# Reading a nanobody interface with an LprI domain protein, edit by edit

The starting design is a 125-residue nanobody that cannot be placed on its target with any confidence. That target is a lysozyme inhibitor LprI N-terminal domain-containing protein from Nitrobacteraceae. All structures and binding outcomes here are computed rather than measured.

Target sequence: MVFLIVILPIAPAQAMSRYVAVSAGSFFAAAARCEEQNLITPGQAEYLLRALDPYLSKSDKENMATGDAHGKKNSQVFVEAEKKWVSFTPDATSCYRVQGVLDDYRAQLGE

Starting design: DVQLVESGGGLVQPGGSLRLSCAASGFTFSTATMGWFRQAPGKEREFIGAIAPFTDRTYYAISERGRFTISRDNSKNTLYLQMNSLRPEDTAVYYCAAATRISIFPERPKVYDYWGQGTLVTVSS

Folding the sequences together gives this model.
Amino acid sequence: MVFLIVILPIAPAQAMSRYVAVSAGSFFAAAARCEEQNLITPGQAEYLLRALDPYLSKSDKENMATGDAHGKKNSQVFVEAEKKWVSFTPDATSCYRVQGVLDDYRAQLGE
Amino acid sequence: DVQLVESGGGLVQPGGSLRLSCAASGFTFSTATMGWFRQAPGKEREFIGAIAPFTDRTYYAISERGRFTISRDNSKNTLYLQMNSLRPEDTAVYYCAAATRISIFPERPKVYDYWGQGTLVTVSS
Repeated sequence: MVFLIVILPIAPAQAMSRYVAVSAGSFFAAAARCEEQNLITPGQAEYLLRALDPYLSKSDKENMATGDAHGKKNSQVFVEAEKKWVSFTPDATSCYRVQGVLDDYRAQLGE
Repeated sequence: DVQLVESGGGLVQPGGSLRLSCAASGFTFSTATMGWFRQAPGKEREFIGAIAPFTDRTYYAISERGRFTISRDNSKNTLYLQMNSLRPEDTAVYYCAAATRISIFPERPKVYDYWGQGTLVTVSS
């Protein structure tokens, strides 16, 4: 899964592409599932979504909601670079990677 | 223009060590996911490992765990691959790659936006 929400100072008013936003939404859905299964600490996805909110356009939020809904329903994450949905099963390996991405976002936002 | 230039390849004896470097320019190095891949003749490109942009968390292919170490020096815009206990099976062209987006699938080559031209490592007596 790939998304570009925050890599350098977020330009206000710049919307993510639809595919990037869908990918991001599906990632947060996967993170929530890892939290529900106690494979990572609860509350992290919600915290980051709240921290990201000032940087998200209306269209970003709509596309992220689409990714979230699809990801939850189908147990999938959208890989923007491949433009396809990939199965996501919460386990020690996949949730370790989810935790890594959450940590990277937290570090990026703390700059 | 984005450039990734690998160096440090060459001929090395089995059991030896080699450090590869990847000099990067044309993008913000410190915010990119950097990866190492290799490709032996007649085989598909194989993921070696990757290093995350902000935390420097590393991810390795299971087969390479313990022998190879990925690191980066943001002040020099340089990625490193330290390879120890080299075997003839490690003979391949080694590529560095950069992704400007964060991903939970760093082993997937299409995640990476930029690729170097590769450096040949030959492990032979």

Numbering runs sequentially along each chain, without an antibody scheme, and residues are the binder's unless assigned to the target. Each mutant is built on and compared with the template, the best design so far.

## CDR3 and CDR2 at the target's helices and strands

The first mutant carries Ile102→Leu in CDR3, and its predicted binding surpasses that of the starting design. The nanobody now takes a defined position, with Leu102 against the target's Phe3 and its helical Val101, Asp104 and Tyr105. Leucine is the same size as isoleucine but branches farther from the backbone, so shape is the likely reason. This mutant becomes the template.

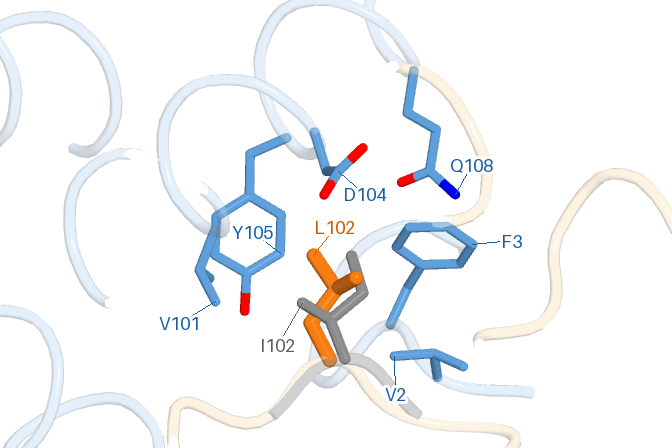
Ile102→Leu near target Phe3, Val101, Asp104 and Tyr105, with the old side chain gray, the new one orange and target residues blue. Throughout, dashed lines are the polar contacts of just the one model drawn; only those that persist from model to model count as bonds in the text.

The binder bearing Phe54→Val in CDR2 and Ile104→Tyr in CDR3 is predicted to engage the target far less tightly than the template does. In the template, Phe54 lies against target Phe3, Asp104, Ala107 and Gln108, while Ile104 nestles among target Phe27, Val77, Phe88, Arg97, Val98 and Val101. The mutant has no reliable placement. Tyrosine may be too large and polar for that mostly hydrophobic pocket, but either edit could be responsible, and neither is kept.

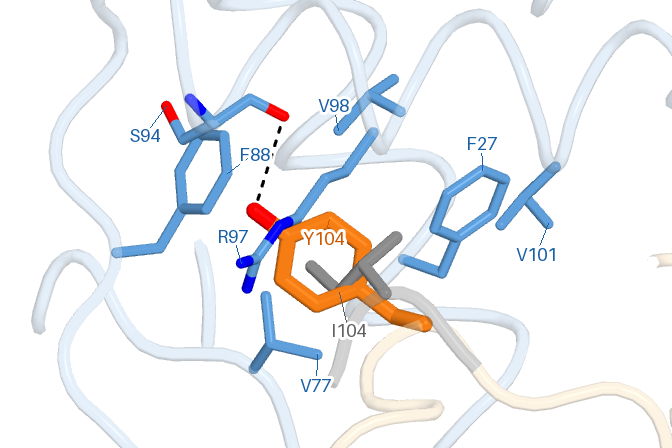
Ile104→Tyr with target Phe27, Val77, Phe88, Arg97, Val98 and Val101.

The computed binding call for Thr100→Glu in CDR3 is a gain. Thr100 makes a backbone-to-backbone hydrogen bond with target Phe3, whereas Glu100 only grazes target Val2. These contacts do not explain the improvement. Glu100 joins Leu102 in the template.

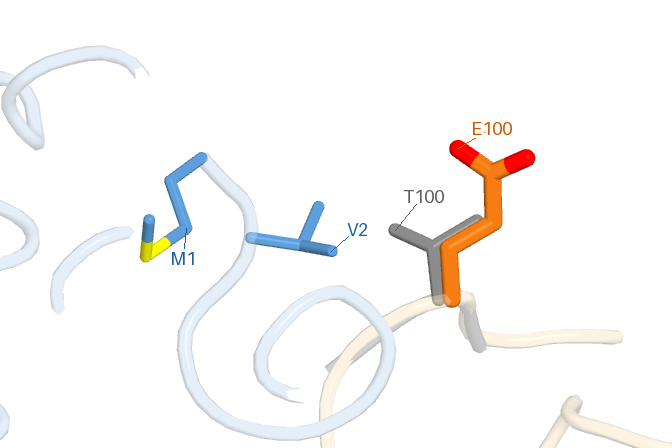
Thr100→Glu with target Met1 and Val2.

Predicted binding by the Phe105→Leu mutant trails that of the template. The CDR3 phenylalanine rests on Val77, Val79 and Val86 of the target's strands, and leucine only brushes them. A broad ring probably covers this hydrophobic patch better than a smaller side chain can, and Phe105 stays.

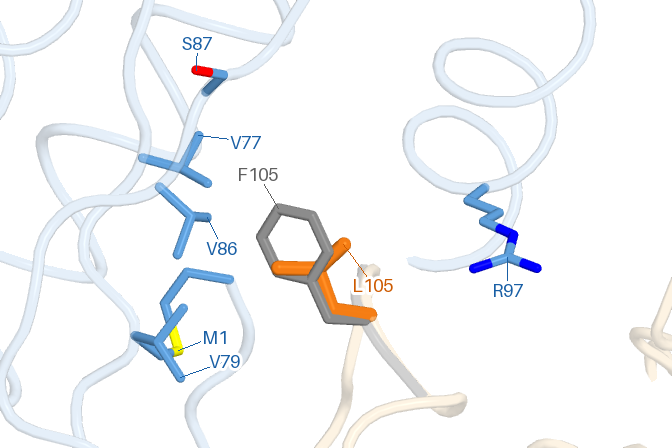
Phe105→Leu with target Val77, Val79, Val86 and Arg97.

With Leu102→Val, the binder is expected to hold the target less tightly than the template does. Valine keeps leucine's contacts with target Val101 and Asp104 and adds target Tyr105, while binder Arg101 picks up target Val6. The added contacts do not account for the loss, though valine shares the starting isoleucine's branching near the backbone, which may fit poorly here. Leu102 is retained.

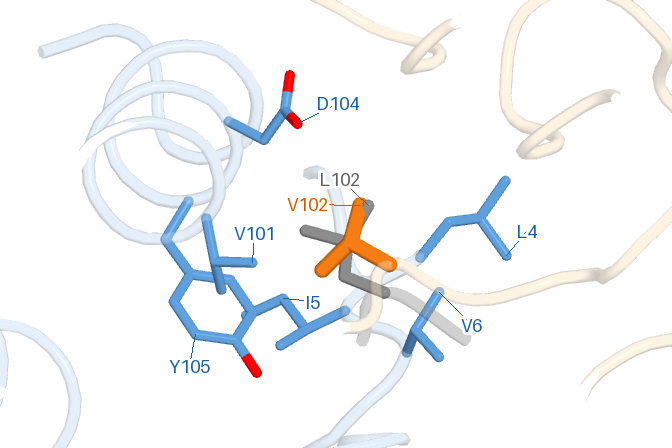
Leu102→Val with target Val6, Val101, Asp104 and Tyr105.

For Arg57→Ala in CDR2, the prediction is a loss. Arg57 forms a salt bridge with target Asp103, lies along target Tyr96 and Gly100, and hydrogen-bonds to that tyrosine. Alanine makes no lasting contact, presumably because it has neither the reach nor the charge. The edit is dropped.

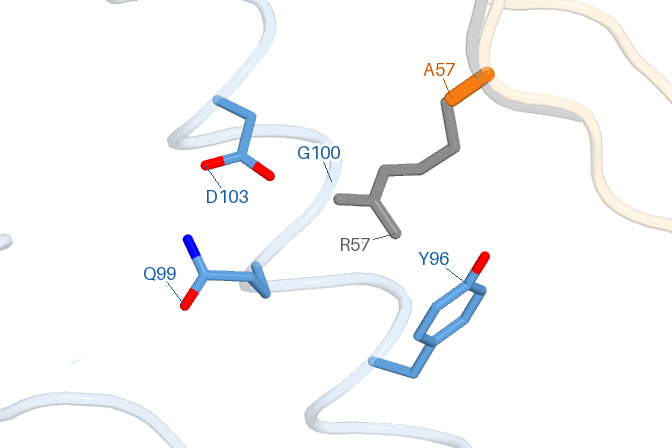
Arg57→Ala with target Tyr96, Gly100 and Asp103.

Modelled binding by the mutant combining Thr31→Leu in CDR1 with Leu102→Val falls short of the template's. Thr31 has no stable partner, whereas Leu31 reaches target Leu4, and position 102 still meets target Val101 and Asp104. Since Val102 also loses on its own, the new CDR1 contact appears insufficient to offset it. Neither edit goes forward.

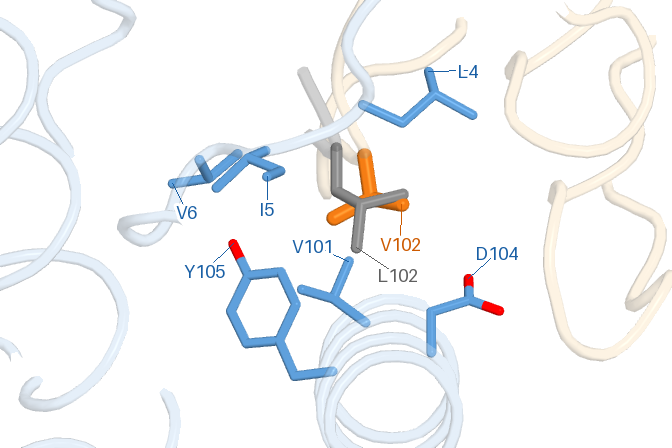
Leu102→Val in the double mutant, with target Leu4, Val101, Asp104 and Tyr105.

The binder bearing Arg108→His in CDR3 is predicted to bind far less tightly than the template. Arg108 forms a salt bridge with target Glu82 and leans on target Val86, although it sits near the like charge of target Lys84. Histidine still touches the glutamate but loses the bridge, and binder Pro106 comes away from target Arg97. A long, positive side chain seems well worth the nearby repulsion, and Arg108 stays.

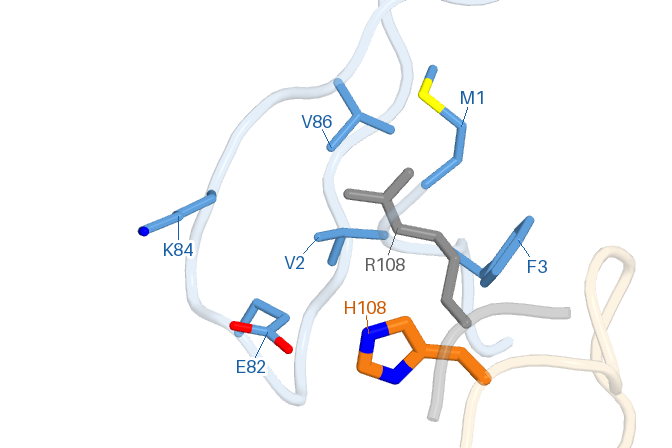
Arg108→His with target Glu82, Lys84 and Val86.

## Along the helical face from target Tyr96 to Gln108

The computed call for Tyr59→His in CDR2 is a large loss. Tyr59 lies against target Tyr96 and Arg97, and with histidine the nanobody can no longer be placed with confidence. The smaller, more polar ring may offer too little surface to those long side chains. The template keeps tyrosine.

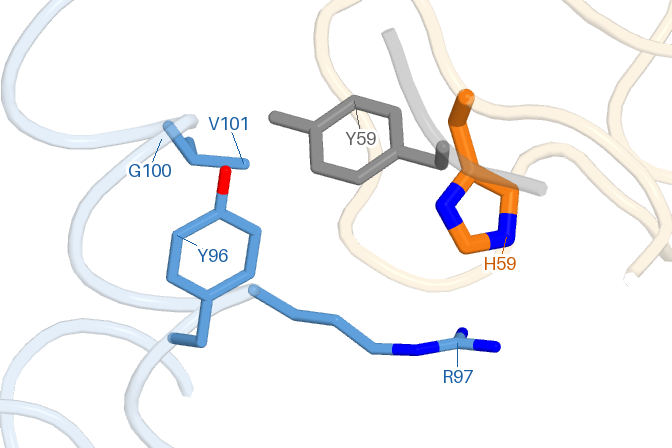
Tyr59→His with target Tyr96, Arg97, Gly100 and Val101.

Predicted binding by the Ala52→Tyr mutant resembles that of the template. This CDR2 alanine just reaches target Asp104, while tyrosine spreads over target Gly100, Val101 and Asp104. There is evidently room for a ring, but filling it brings no clear benefit, so Ala52 remains.

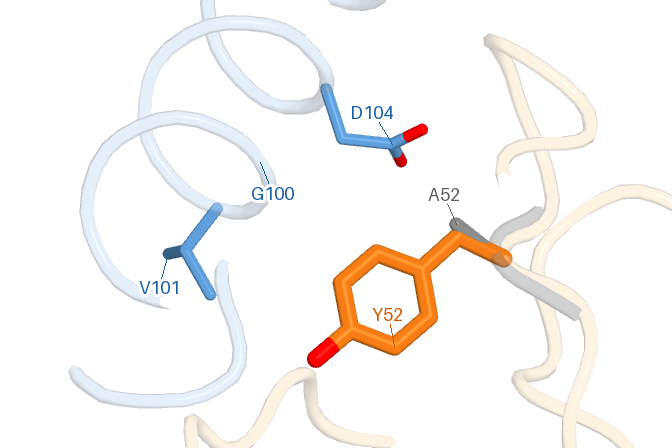
Ala52→Tyr with target Gly100, Val101 and Asp104.

The binder bearing Phe54→Leu is expected to engage the target about as tightly as the template does. Phe54 contacts target Asp104 and Gln108, with a backbone hydrogen bond to the aspartate. Leucine instead meets target Ala107 and Gln108, and binder Thr58 gains a backbone hydrogen bond to target Tyr96. The changes may roughly cancel, and the template is unchanged.

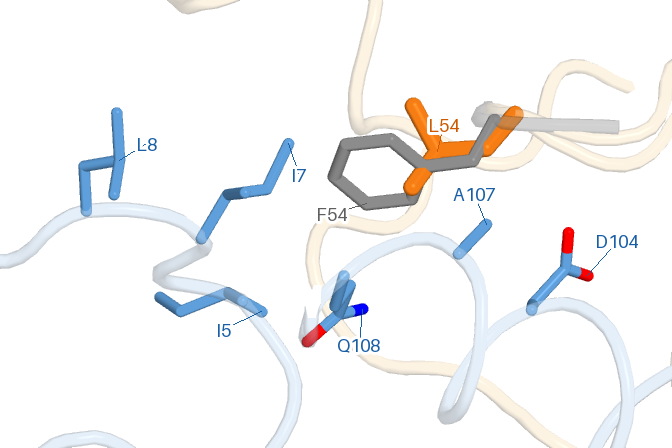
Phe54→Leu with target Asp104, Ala107 and Gln108.

The predicted result of Thr55→Gln in CDR2 is essentially no change. Thr55 sits against target Asp103 and Asp104, hydrogen-bonding to the latter through both backbone and side chain. Glutamine only skims this surface, and the hydrogen bonds from Phe54 to target Asp104 and from Arg57 to target Tyr96 also disappear. The contacts leave the even outcome unexplained. Thr55 stays.

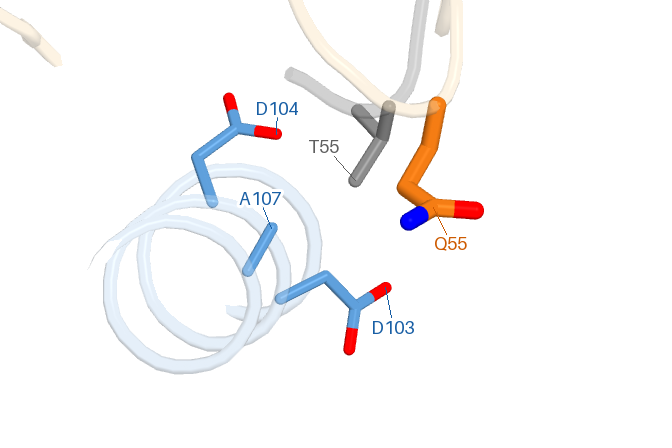
Thr55→Gln with target Asp103, Asp104 and Ala107.

Computed binding by the Leu102→Arg mutant falls far below that of the template. Leucine's contacts with target Val101 and Asp104 give way to a complex with no dependable arrangement. Although the aspartate might look like a partner for arginine, this CDR3 site seems to need a compact hydrophobic group. The edit is set aside.

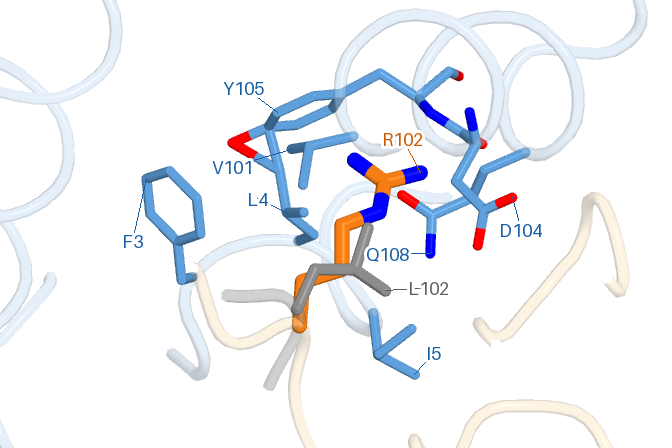
Leu102→Arg laid onto the earlier design's pose, with target Phe3, Val101, Asp104 and Tyr105.

With Tyr59→Val, the binder is predicted to engage less tightly than the template. Valine loses tyrosine's contact with target Tyr96 and scarcely reaches target Arg97, which also loses its contact with binder Pro106. Together with the histidine result, this suggests that smaller side chains cannot span the site. Tyr59 is retained.

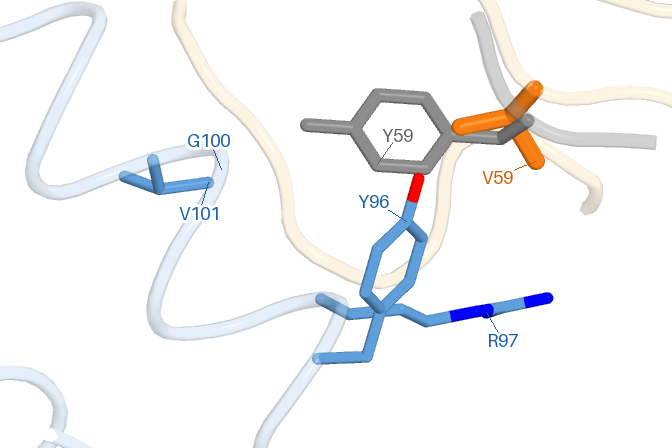
Tyr59→Val with target Tyr96 and Arg97.

## Charged and hydrophobic contacts of CDR2 and CDR3

The computed call for Asp56→Ser in CDR2 together with Glu107→Asp in CDR3 is a gain. Asp56 has no persistent contact, while serine lightly touches target Asp104, and position 107 keeps its salt bridge with target Arg97. At target Tyr96, a backbone hydrogen bond from Thr58 replaces the hydrogen bond from Arg57. Removing a negative charge near an acidic surface may help, as may shortening the bridging side chain, but the effects cannot be separated. Both edits enter the template.

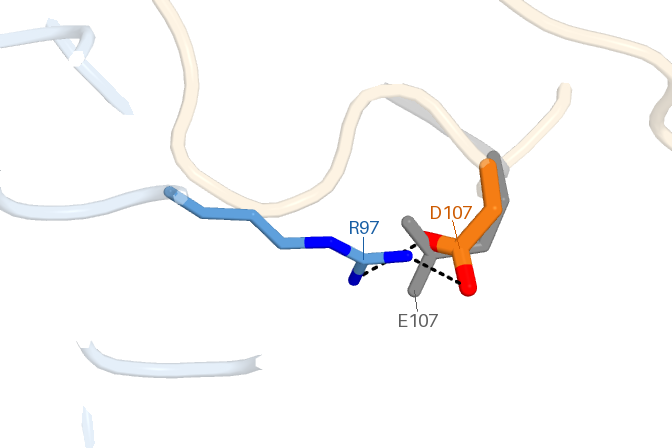
Glu107→Asp with target Arg97.

Predicted binding by the Ser56→Lys mutant exceeds that of the new template. Lysine, like serine, makes only glancing contact with target Asp104, so direct contacts offer no explanation. Longer-range attraction to target Asp103 and Asp104 is plausible, and would fit the progression from negative to neutral to positive at this position. Lys56 is carried forward.

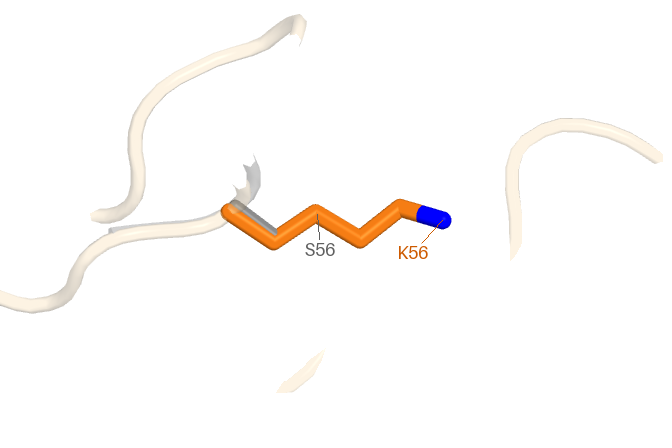
Ser56→Lys, with no target residue close enough to be drawn.

The binder bearing Phe105→Trp and Arg108→Ser is expected to hold the target far less tightly than the template does. Tryptophan keeps target Val77 and Val79 but loses target Val86, and serine gives up arginine's contacts, including the salt bridge with target Glu82. The histidine mutant at 108 makes that missing bridge a reasonable suspect, though tryptophan may contribute. Both edits are dropped.

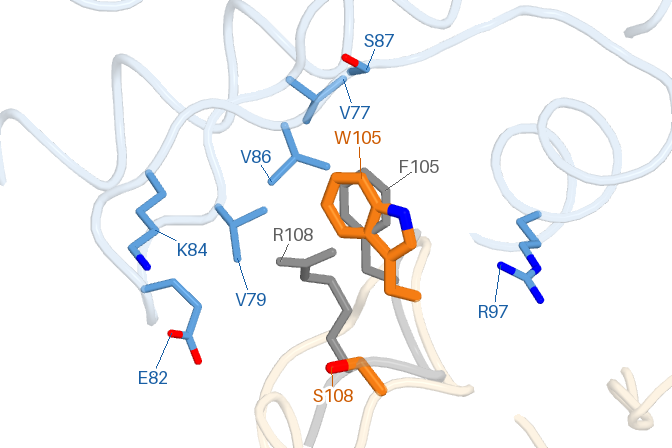
Phe105→Trp and Arg108→Ser with target Val77, Val79, Glu82, Lys84 and Val86.

For Thr55→His, the binding prediction is a loss. Histidine keeps the contact with target Asp103 and the backbone hydrogen bond to target Asp104, but loses threonine's side-chain bond and close fit there, while Arg57 gains target Gln99. Glutamine sheds those bonds without a clear penalty, so the rigid ring may be the difficulty. Thr55 remains.

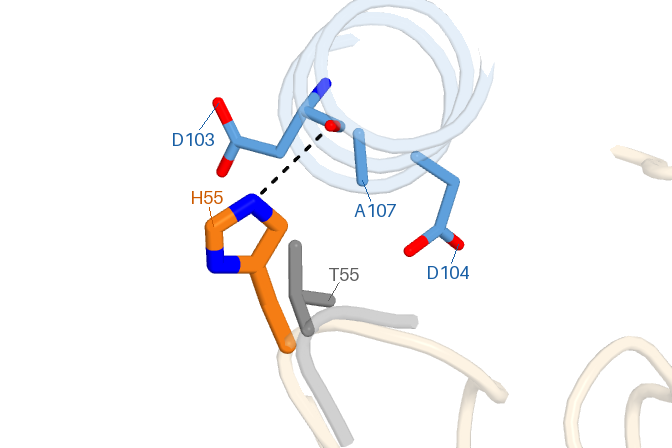
Thr55→His with target Asp103, Asp104 and Ala107.

Modelled binding by the mutant with Tyr59→Trp and Ile104→Met lags far behind that of the template. Tryptophan holds target Tyr96 but loses target Arg97, and methionine occupies isoleucine's pocket without meeting target Val101. Thr58 also loses its backbone bond to target Tyr96, and Pro106 its contact with target Arg97. Both loops appear less well seated, though neither edit can be blamed alone, and neither is kept.

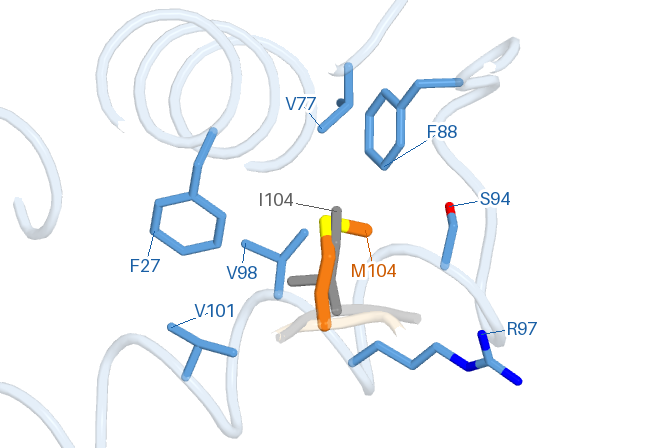
Ile104→Met with target Phe27, Val77, Phe88, Arg97, Val98 and Val101.

## The interface as a whole

The best design of the series carries Asp56→Lys, Thr100→Glu, Ile102→Leu and Glu107→Asp. Its predicted binding is far better than that of the start, and its interface is modelled with confidence.

Final design: DVQLVESGGGLVQPGGSLRLSCAASGFTFSTATMGWFRQAPGKEREFIGAIAPFTKRTYYAISERGRFTISRDNSKNTLYLQMNSLRPEDTAVYYCAAAERLSIFPDRPKVYDYWGQGTLVTVSS

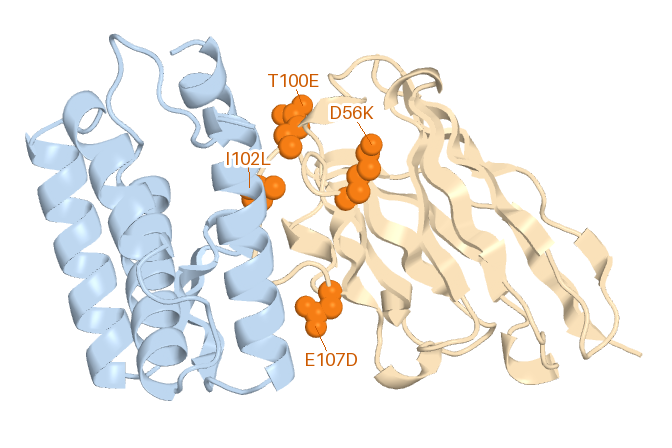
The whole final complex, with the target pale blue, the binder pale orange and the side chains that differ from the start as orange spheres.

The predictions favor a hydrophobic center in CDR3: leucine at 102 against target Val101 and Tyr105, isoleucine at 104 in the pocket around target Phe27 and Phe88, and phenylalanine at 105 over the target's strand valines. The case for Ile104 rests on its contacts and on double mutants only. Around this center they favor complementary charges, with Arg57 facing target Asp103, Asp107 facing target Arg97, and Arg108 facing target Glu82. They also prefer tyrosine at 59 against target Tyr96 and Arg97, and Lys56 and Glu100 despite little direct contact.

Tyrosine at 52, leucine at 54 and glutamine at 55 are tolerated without predicted benefit. The predictions disfavor isoleucine, valine or arginine at 102, histidine at 55, smaller side chains at 59 or 105, and giving up the arginine at 57 or 108.